# A nanobody against a Streptomyces sigma-70 region 4 domain protein

This site mixes aliphatic and aromatic side chains with acidic and basic ones, mostly on helices. A binder has to cover the nonpolar surface while accommodating the charges beside it. The target is an RNA polymerase sigma factor 70 region 4 type 2 domain-containing protein from Streptomyces, possibly just one domain of it.

Target sequence: MFADERLNAVLRGFNPTERVVVFAYAENDGTTWSEAAAGATDPEAFGERVRRKVKWIAAEQRRRRNLLQTAPPAS

Starting nanobody (VHH): QVQLVESGGGLVQPGGSLRLSCAASRSVSSKDDWGWYRQAPGKERESVASHTFIDLTYYADSVKGRFTISRDNAKNTVYLQMNSLKPEDTAVYYCTTHRFLRDDYSWGQGTQVTVSS

Here is the predicted structure of the unmutated complex.
């Protein structure tokens, strides 16, 4: 079941088209975001959008975790 | 074929903290995931924490809010900060790396963590 939790962590932030790009990006060391998005109408633009979304989701996860760890109960 | 060496385990009282480290023998790809697993005597090995190549993290429900995985790519090292330790956390802790969604895990030899008064 840990495989389901890892897949769920990736899937929670991405729609199916974006997930295809993330998986293709991860498959080989040399694959760029544009190459991973080769199925899109504009692979460079879509690949960059997915890359930015990846960065944003990761930063948001860190922000939420930091708030839970450092926020006191007092307002 | 990367070699992983864990360190930082030991004996600690309940409520205490430990920081585990796992150093790789050579550069690990930025597209590889890192993970921590643990196995207590008589139990199955279980995933504790994962840090994916896209900087998303996963934690087992039993450790959420107490454990934090972090990654330092420049040092080829992953860490597990363990706070508010409980006797139930007693186990051998293993570090792993693998390509995302692949089953070709590299494993360290493990480090013992014992939480007891």
């Amino acid at each position: 079941m840990f495989a389901d939790e890892r897949l769920n962590a990736v899937l929670r932030g991405f729609n199916p088209t974006e997930r295809v790009v993330v998986f293709a990006y991860a498959e080989n060391d040399g694959t760029t975001w544009s190459e991973a998005a080769a199925g899109a109408t504009d692979p460079e633009a879509f690949g960059e959008r997915v890359r930015r979304k990846v960065k944003w989701i990761a930063a948001e996860q860190r922000r939420r975790r930091n708030l839970l760890q450092t926020a006191p109960p007092a307002s | 074929q990367v070699q992983l060496v864990e360190s930082g385990g030991g004996l600690v009282q309940p409520g205490g903290s430990l920081r585990l480290s796992c150093a790789a023998s050579r550069s690990v790809s930025s597209k590889d995931d890192w993970g921590w697993y643990r196995q207590a005597p008589g139990k199955e090995r279980e995933s504790v924490a994962s840090h994916t190549f896209i900087d998303l993290t996963y934690y087992a429900d039993s450790v959420k809010g107490r454990f934090t995985i972090s990654r330092d790519n420049a040092k080829n090292t992953v860490y597990l900060q363990m706070n508010s330790l409980k006797p139930e956390d007693t186990a051998v802790y293993y570090c792993t790396t693998h390509r995302f969604l692949r089953d070709d895990y590299s494993w360290g030899q493990g480090t013992q963590v014992t939480v007891s008064s």

All structures and binding effects here are computed, and no binder has been made or assayed. Numbering is sequential along each chain and follows no antibody scheme. Each candidate is built from and compared with the parent, meaning the best design so far.

## 1. Positions 31, 50 and 53

With p.Lys31Met/p.Ser50Gly/p.Phe53Val, predicted affinity is lower, and the complex cannot be modelled reliably. In the parent, binder Lys31 hydrogen-bonds to the backbone of target Tyr25, Asn28, Asp29 and Thr31, which a methionine side chain cannot do. Binder Ser50 bonds to target Arg6, and binder Phe53 rests on target Tyr25 and Ala26. Any of these could account for the decline, and the starting design stays.

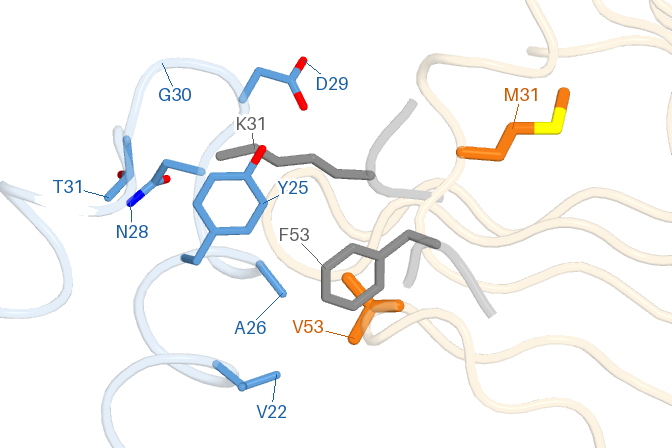
p.Lys31Met/p.Phe53Val overlaid on the parent's pose near target Tyr25, Ala26 and Asp29, with old side chains gray, new ones orange and target residues blue. Only one of the repeated predictions is pictured each time, with dashes for its possible hydrogen bonds; the description keeps to bonds found in a majority of the models.

## 2. Positions 55, 56 and 58

The CDR2 mutations p.Asp55Glu/p.Leu56Ile/p.Tyr58Phe make the modelled interaction much stronger. Binder Asp55 only grazes the target, whereas the longer glutamate forms a salt bridge with target Arg62. Binder Ile56 keeps target Ile57 and trades Gln61 for Ala58. Without its hydroxyl, the binder's ring at 58 leaves target Glu5 for Arg6, Leu7 and Val10, a more nonpolar setting that plausibly suits phenylalanine.

The pose also shifts, bringing binder Thr52 and Phe53 onto target Leu7 and binder Asp33 near target Asp4. No single mutation can be credited, and all three pass into the new parent.

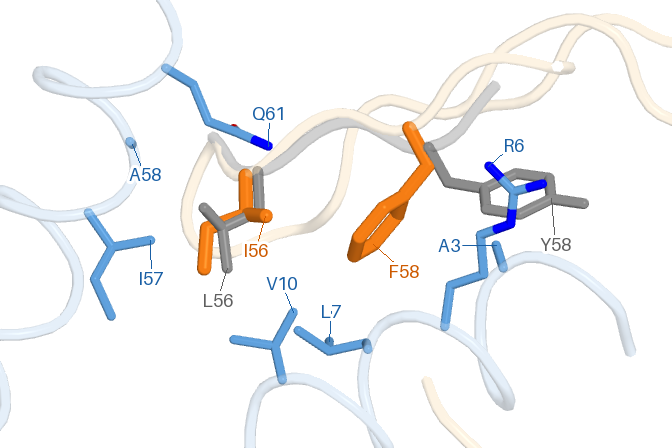
p.Tyr58Phe/p.Leu56Ile beside target Arg6, Leu7, Val10, Ile57 and Ala58.

## 3. Positions 31, 55 and 56

Predicted affinity is far lower for p.Lys31Arg/p.Glu55Gly/p.Ile56Leu. Binder Arg31 preserves the lysine's backbone bonds and adds one to target Asp29, while binder Leu56 still covers target Ile57 and Ala58. Glycine, however, gives up the salt bridge to target Arg62, and binder Phe53 slips off target Leu7. These losses are plausible causes, though neither is isolated. The parent is kept.

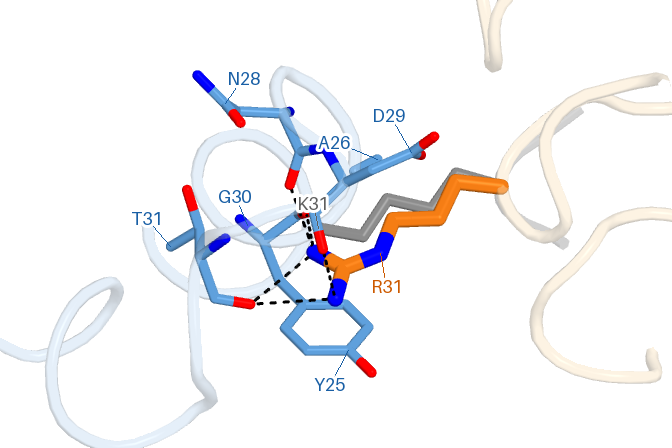
p.Lys31Arg among target Tyr25, Asn28, Asp29 and Thr31.

## 4. Position 103

The CDR3 mutation p.Asp103Gly leaves predicted affinity essentially unchanged. Neither side chain makes lasting contact with the target, which probably explains the indifference. The parent keeps its aspartate.

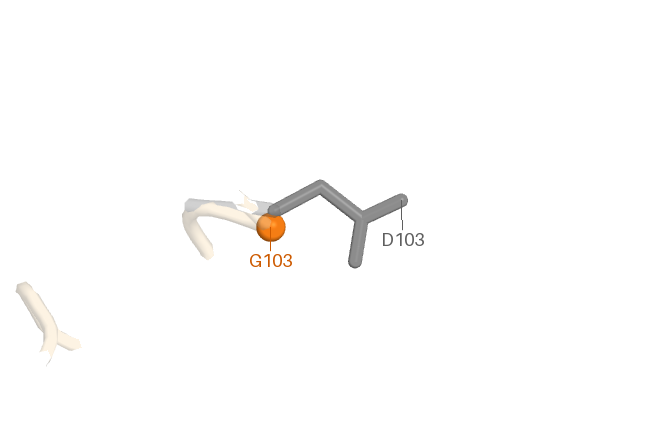
p.Asp103Gly, with no target residue near enough to draw.

## 5. Position 29

On its own, p.Ser29Asp in CDR1 is expected to reduce affinity. The binder's serine hydrogen-bonds to target Asp29. Its replacement loses that bond and sets one carboxylate against another, so repulsion is a likely contributor. Serine stays.

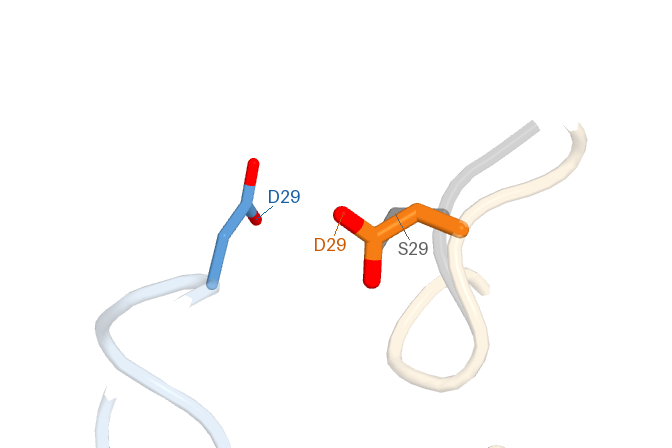
Binder mutation p.Ser29Asp opposite target Asp29.

## 6. Positions 29, 56 and 105

The modelled interaction gets much weaker with p.Ser29Val/p.Ile56Ala/p.Tyr105Glu, and no dependable pose emerges. Valine has no hydroxyl to offer target Asp29, and alanine has little bulk to cover target Ile57 and Ala58. Glutamate replaces a CDR3 ring that lies against target Met1 and bonds to its backbone. The effects cannot be separated, and none of the mutations is kept.

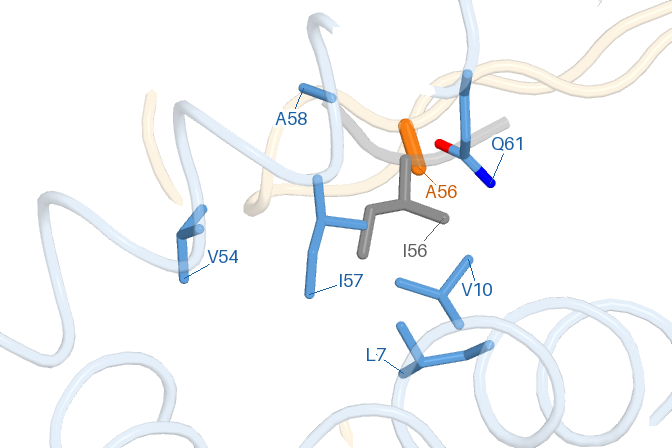
p.Ile56Ala near target Val10, Ile57 and Ala58.

## 7. Positions 56 and 99

Combining p.Ile56His/p.Arg99Glu is expected to reduce affinity sharply, and the binder's placement becomes uncertain. In the parent's pose, histidine would bring a polar ring to target Ile57 and Ala58. The charge reversal in CDR3 would turn a salt bridge with target Asp29 into a repulsive pairing. Either could be costly, and the parent stands.

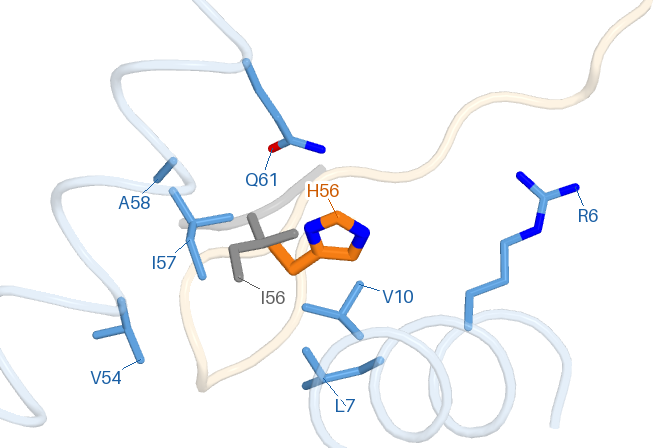
p.Ile56His overlaid on the parent's pose near target Ile57, Ala58 and Gln61.

## 8. Positions 32 and 33

Predicted affinity is higher with the CDR1 pair p.Asp32Tyr/p.Asp33Asn. Binder position 32 has no persistent target contact before or after. At 33, an acid uncomfortably close to target Asp4 becomes a neutral amide that hydrogen-bonds to it. This is the likelier explanation, although the mutations are not tried separately. Binder Arg99 also gains a bond to the backbone of target Glu27. Both mutations join the parent.

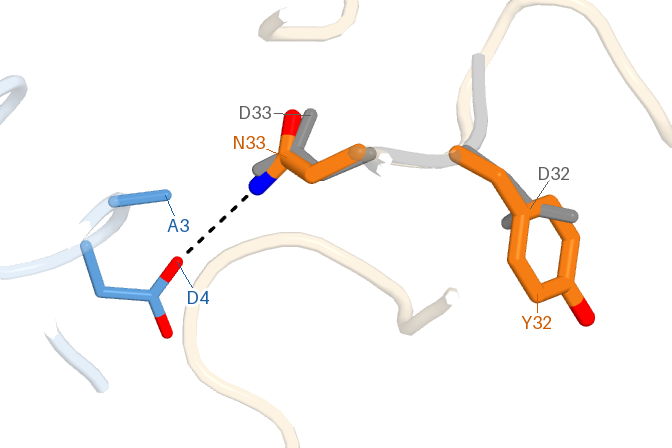
p.Asp32Tyr/p.Asp33Asn with target Ala3 and Asp4.

## 9. Positions 53 and 101

For p.Phe53Ile/p.Leu101Val, the modelled interaction is far weaker, with no trustworthy pose. The parent's Phe53 spans target Leu7, Val22, Tyr25 and Ala26, while its Leu101 lies against target Asp4 and bonds to it through the binder backbone. Both replacements are hydrophobic but smaller and beta-branched, suggesting that shape matters at one or both positions. Neither is retained.

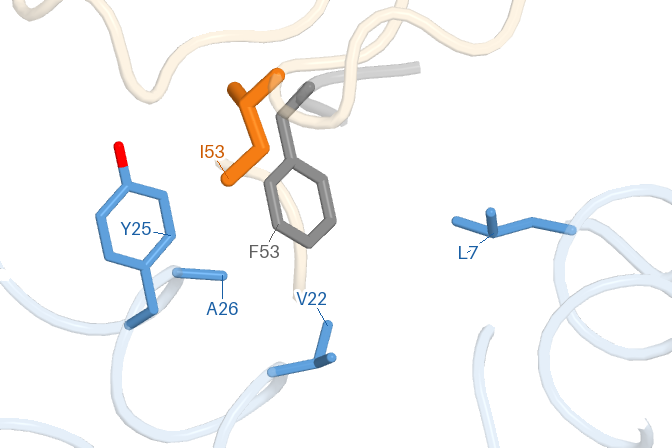
p.Phe53Ile facing target Leu7, Val22, Tyr25 and Ala26.

## 10. Positions 50 and 53

Applied to the current parent, p.Ser50Gly/p.Phe53Val gives much lower predicted affinity and an unresolved binding mode. Glycine removes a side chain that now touches target Phe2 and Ala3, and valine probably cannot fill the ring's space between target Leu7 and Tyr25. Unlike candidate 1, this one leaves binder Lys31 intact, so the pair alone is enough to do harm here. The parent is unchanged.

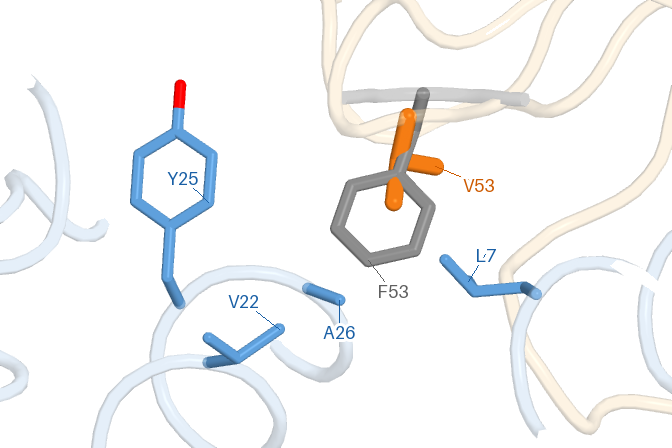
p.Phe53Val near target Leu7, Val22, Tyr25 and Ala26.

## 11. Position 54

The CDR2 mutation p.Ile54Leu is expected to enhance affinity. Both isomers sit against target Leu7, Tyr25, Trp33 and Val54. Elsewhere, binder Phe53 loses touch with target Val22, and binder Thr68 loses a bond to target Gln69, so the contacts do not explain the gain. Leucine's branching may simply fit this hydrophobic cluster better, and it is carried forward.

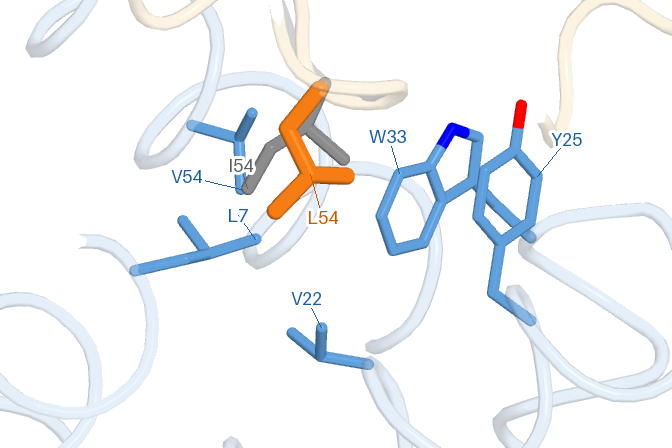
p.Ile54Leu among target Leu7, Tyr25, Trp33 and Val54.

## 12. Positions 33, 52 and 101

Predicted affinity falls steeply with p.Asn33Val/p.Thr52Gly/p.Leu101His. Binder Val33 cannot keep the hydrogen bond to target Asp4, and binder His101 leaves that same acid for target Phe23. Glycine abandons target Leu7, as do the neighbouring binder Phe53 and Leu54. Losing hold of both Asp4 and Leu7 on this target helix probably explains the drop. The parent is retained.

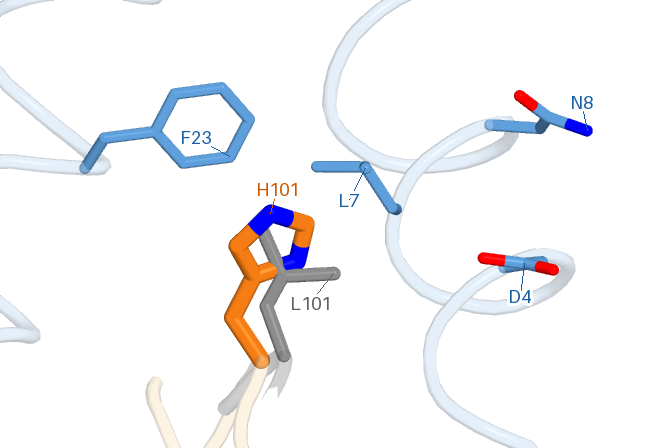
p.Leu101His with target Asp4, Leu7, Asn8 and Phe23.

## 13. Positions 54, 59 and 102

The set p.Leu54Gly/p.Tyr59Trp/p.Arg102Ile greatly weakens the modelled interaction and leaves the pose in doubt. Glycine would vacate the cluster around target Trp33, and tryptophan enlarges a ring that rests on target Arg65. Isoleucine cannot reproduce binder Arg102's salt bridge and hydrogen bond to target Glu27. Their individual costs are unknown, and all are discarded.

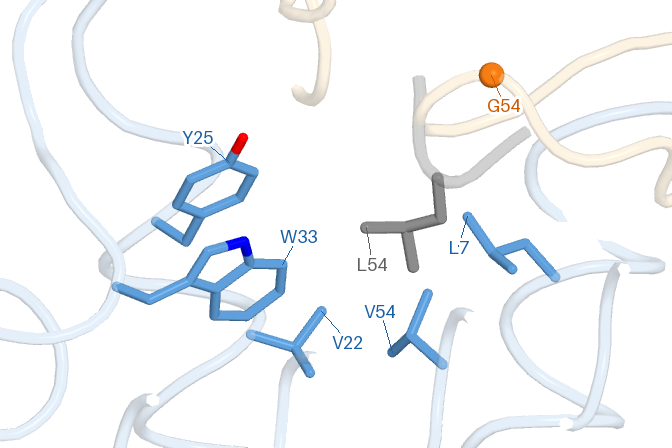
p.Leu54Gly overlaid on the parent's pose beside target Leu7, Tyr25, Trp33 and Val54.

## 14. Positions 33, 50 and 53

A large reduction in affinity is expected from p.Asn33Arg/p.Ser50Asn/p.Phe53Tyr, which yields no convincing complex. Arginine could in principle pair with target Asp4, but is much longer than the amide bonded there. Asparagine adds bulk against target Phe2 and Ala3, and tyrosine brings a hydroxyl toward target Leu7, Tyr25 and Ala26. Crowding or buried polarity may be responsible. The parent stays.

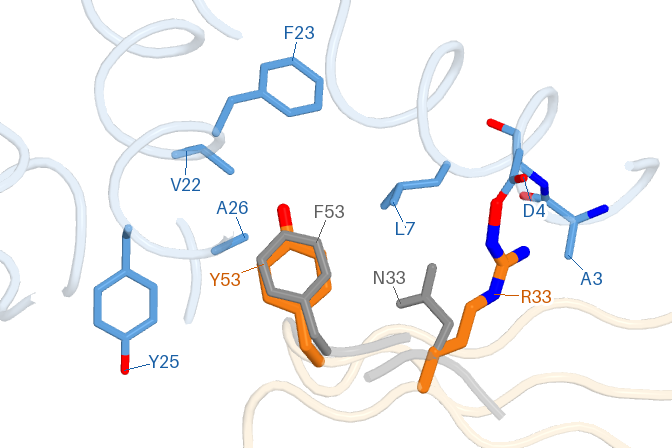
p.Phe53Tyr/p.Asn33Arg near target Asp4, Leu7, Tyr25 and Ala26.

## 15. Positions 50, 99 and 105

With p.Ser50Ala/p.Arg99Ser/p.Tyr105Leu, the modelled interaction gets weaker. Binder Ala50 keeps target Phe2 and Ala3, and binder Leu105 touches target Met1 without the tyrosine's hydrogen bond. Binder Ser99 loses both the salt bridge to target Asp29 and the bonds to the backbone of target Ala26 and Glu27, making it the leading suspect. Binder Phe100 also leaves target Asn8 and Leu11. None of the mutations is adopted.

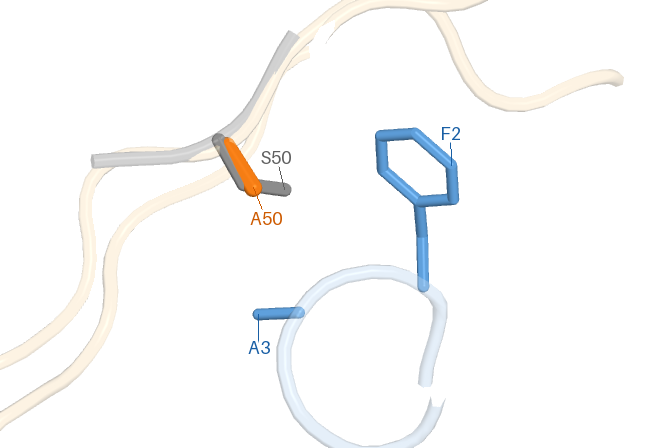
p.Ser50Ala beside target Phe2 and Ala3.

## 16. Positions 54 and 58

Predicted affinity is much lower for p.Leu54Val/p.Phe58Leu. The binder's shorter Val54 no longer reaches target Tyr25, while its Leu58 keeps target Arg6 but loses Phe2, Leu7 and Val10. Binder Arg102's salt bridge to target Glu27 also disappears. The smaller side chains appear to underfill the interface, and the parent is kept.

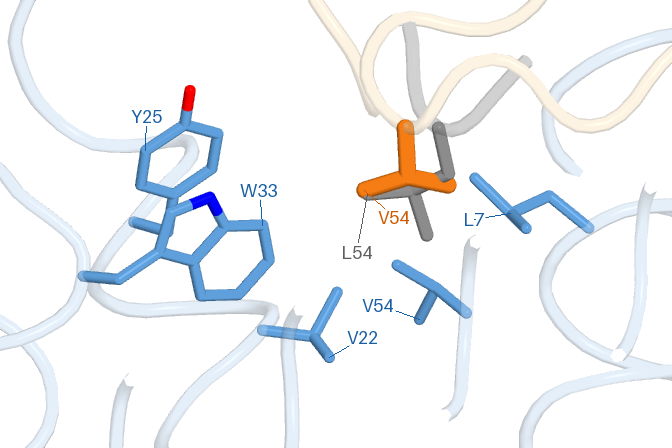
p.Leu54Val among target Leu7, Tyr25, Trp33 and Val54.

## The final design and what the target wants

Candidate 11 is the best overall, carrying p.Asp32Tyr/p.Asp33Asn/p.Ile54Leu/p.Asp55Glu/p.Leu56Ile/p.Tyr58Phe. Its interface is modelled with confidence, and its predicted affinity is far higher than the starting design's.

Final sequence: QVQLVESGGGLVQPGGSLRLSCAASRSVSSKYNWGWYRQAPGKERESVASHTFLEITFYADSVKGRFTISRDNAKNTVYLQMNSLKPEDTAVYYCTTHRFLRDDYSWGQGTQVTVSS

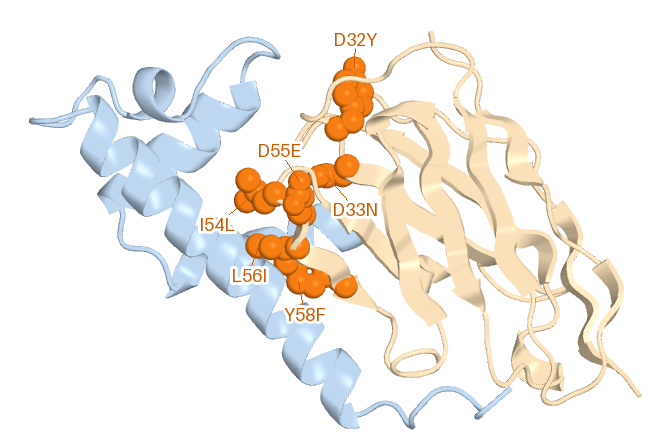
The final complex, with the target pale blue, the binder pale orange and side chains that differ from the start as orange spheres.

The predictions favor full-sized hydrophobic side chains around target Leu7. The binder supplies phenylalanines at 53, 58 and 100, leucine at 54 reaching target Tyr25 and Trp33, and isoleucine at 56 against target Ile57 and Ala58. Binder position 50 appears to suit a small side chain beside target Phe2 and Ala3.

Around this core, they favor complementary polar groups. Binder Ser29 and Asn33 hydrogen-bond to target Asp29 and Asp4, respectively, and binder Lys31 engages the target backbone from Tyr25 to Thr31. Binder Arg99 and Arg102 pair with target Asp29 and Glu27. Binder Glu55 finds a basic partner, first target Arg62 and, in the final model, target Lys55.

Only the preferences for binder Leu54 over isoleucine and Ser29 over aspartate rest on single mutations, and the others are inferred from combinations and contacts. On that evidence, the predictions favor designs that avoid acids facing target Asp4 or Asp29, keep the CDR3 arginines, and neither shrink the hydrophobic core nor add polar groups to it.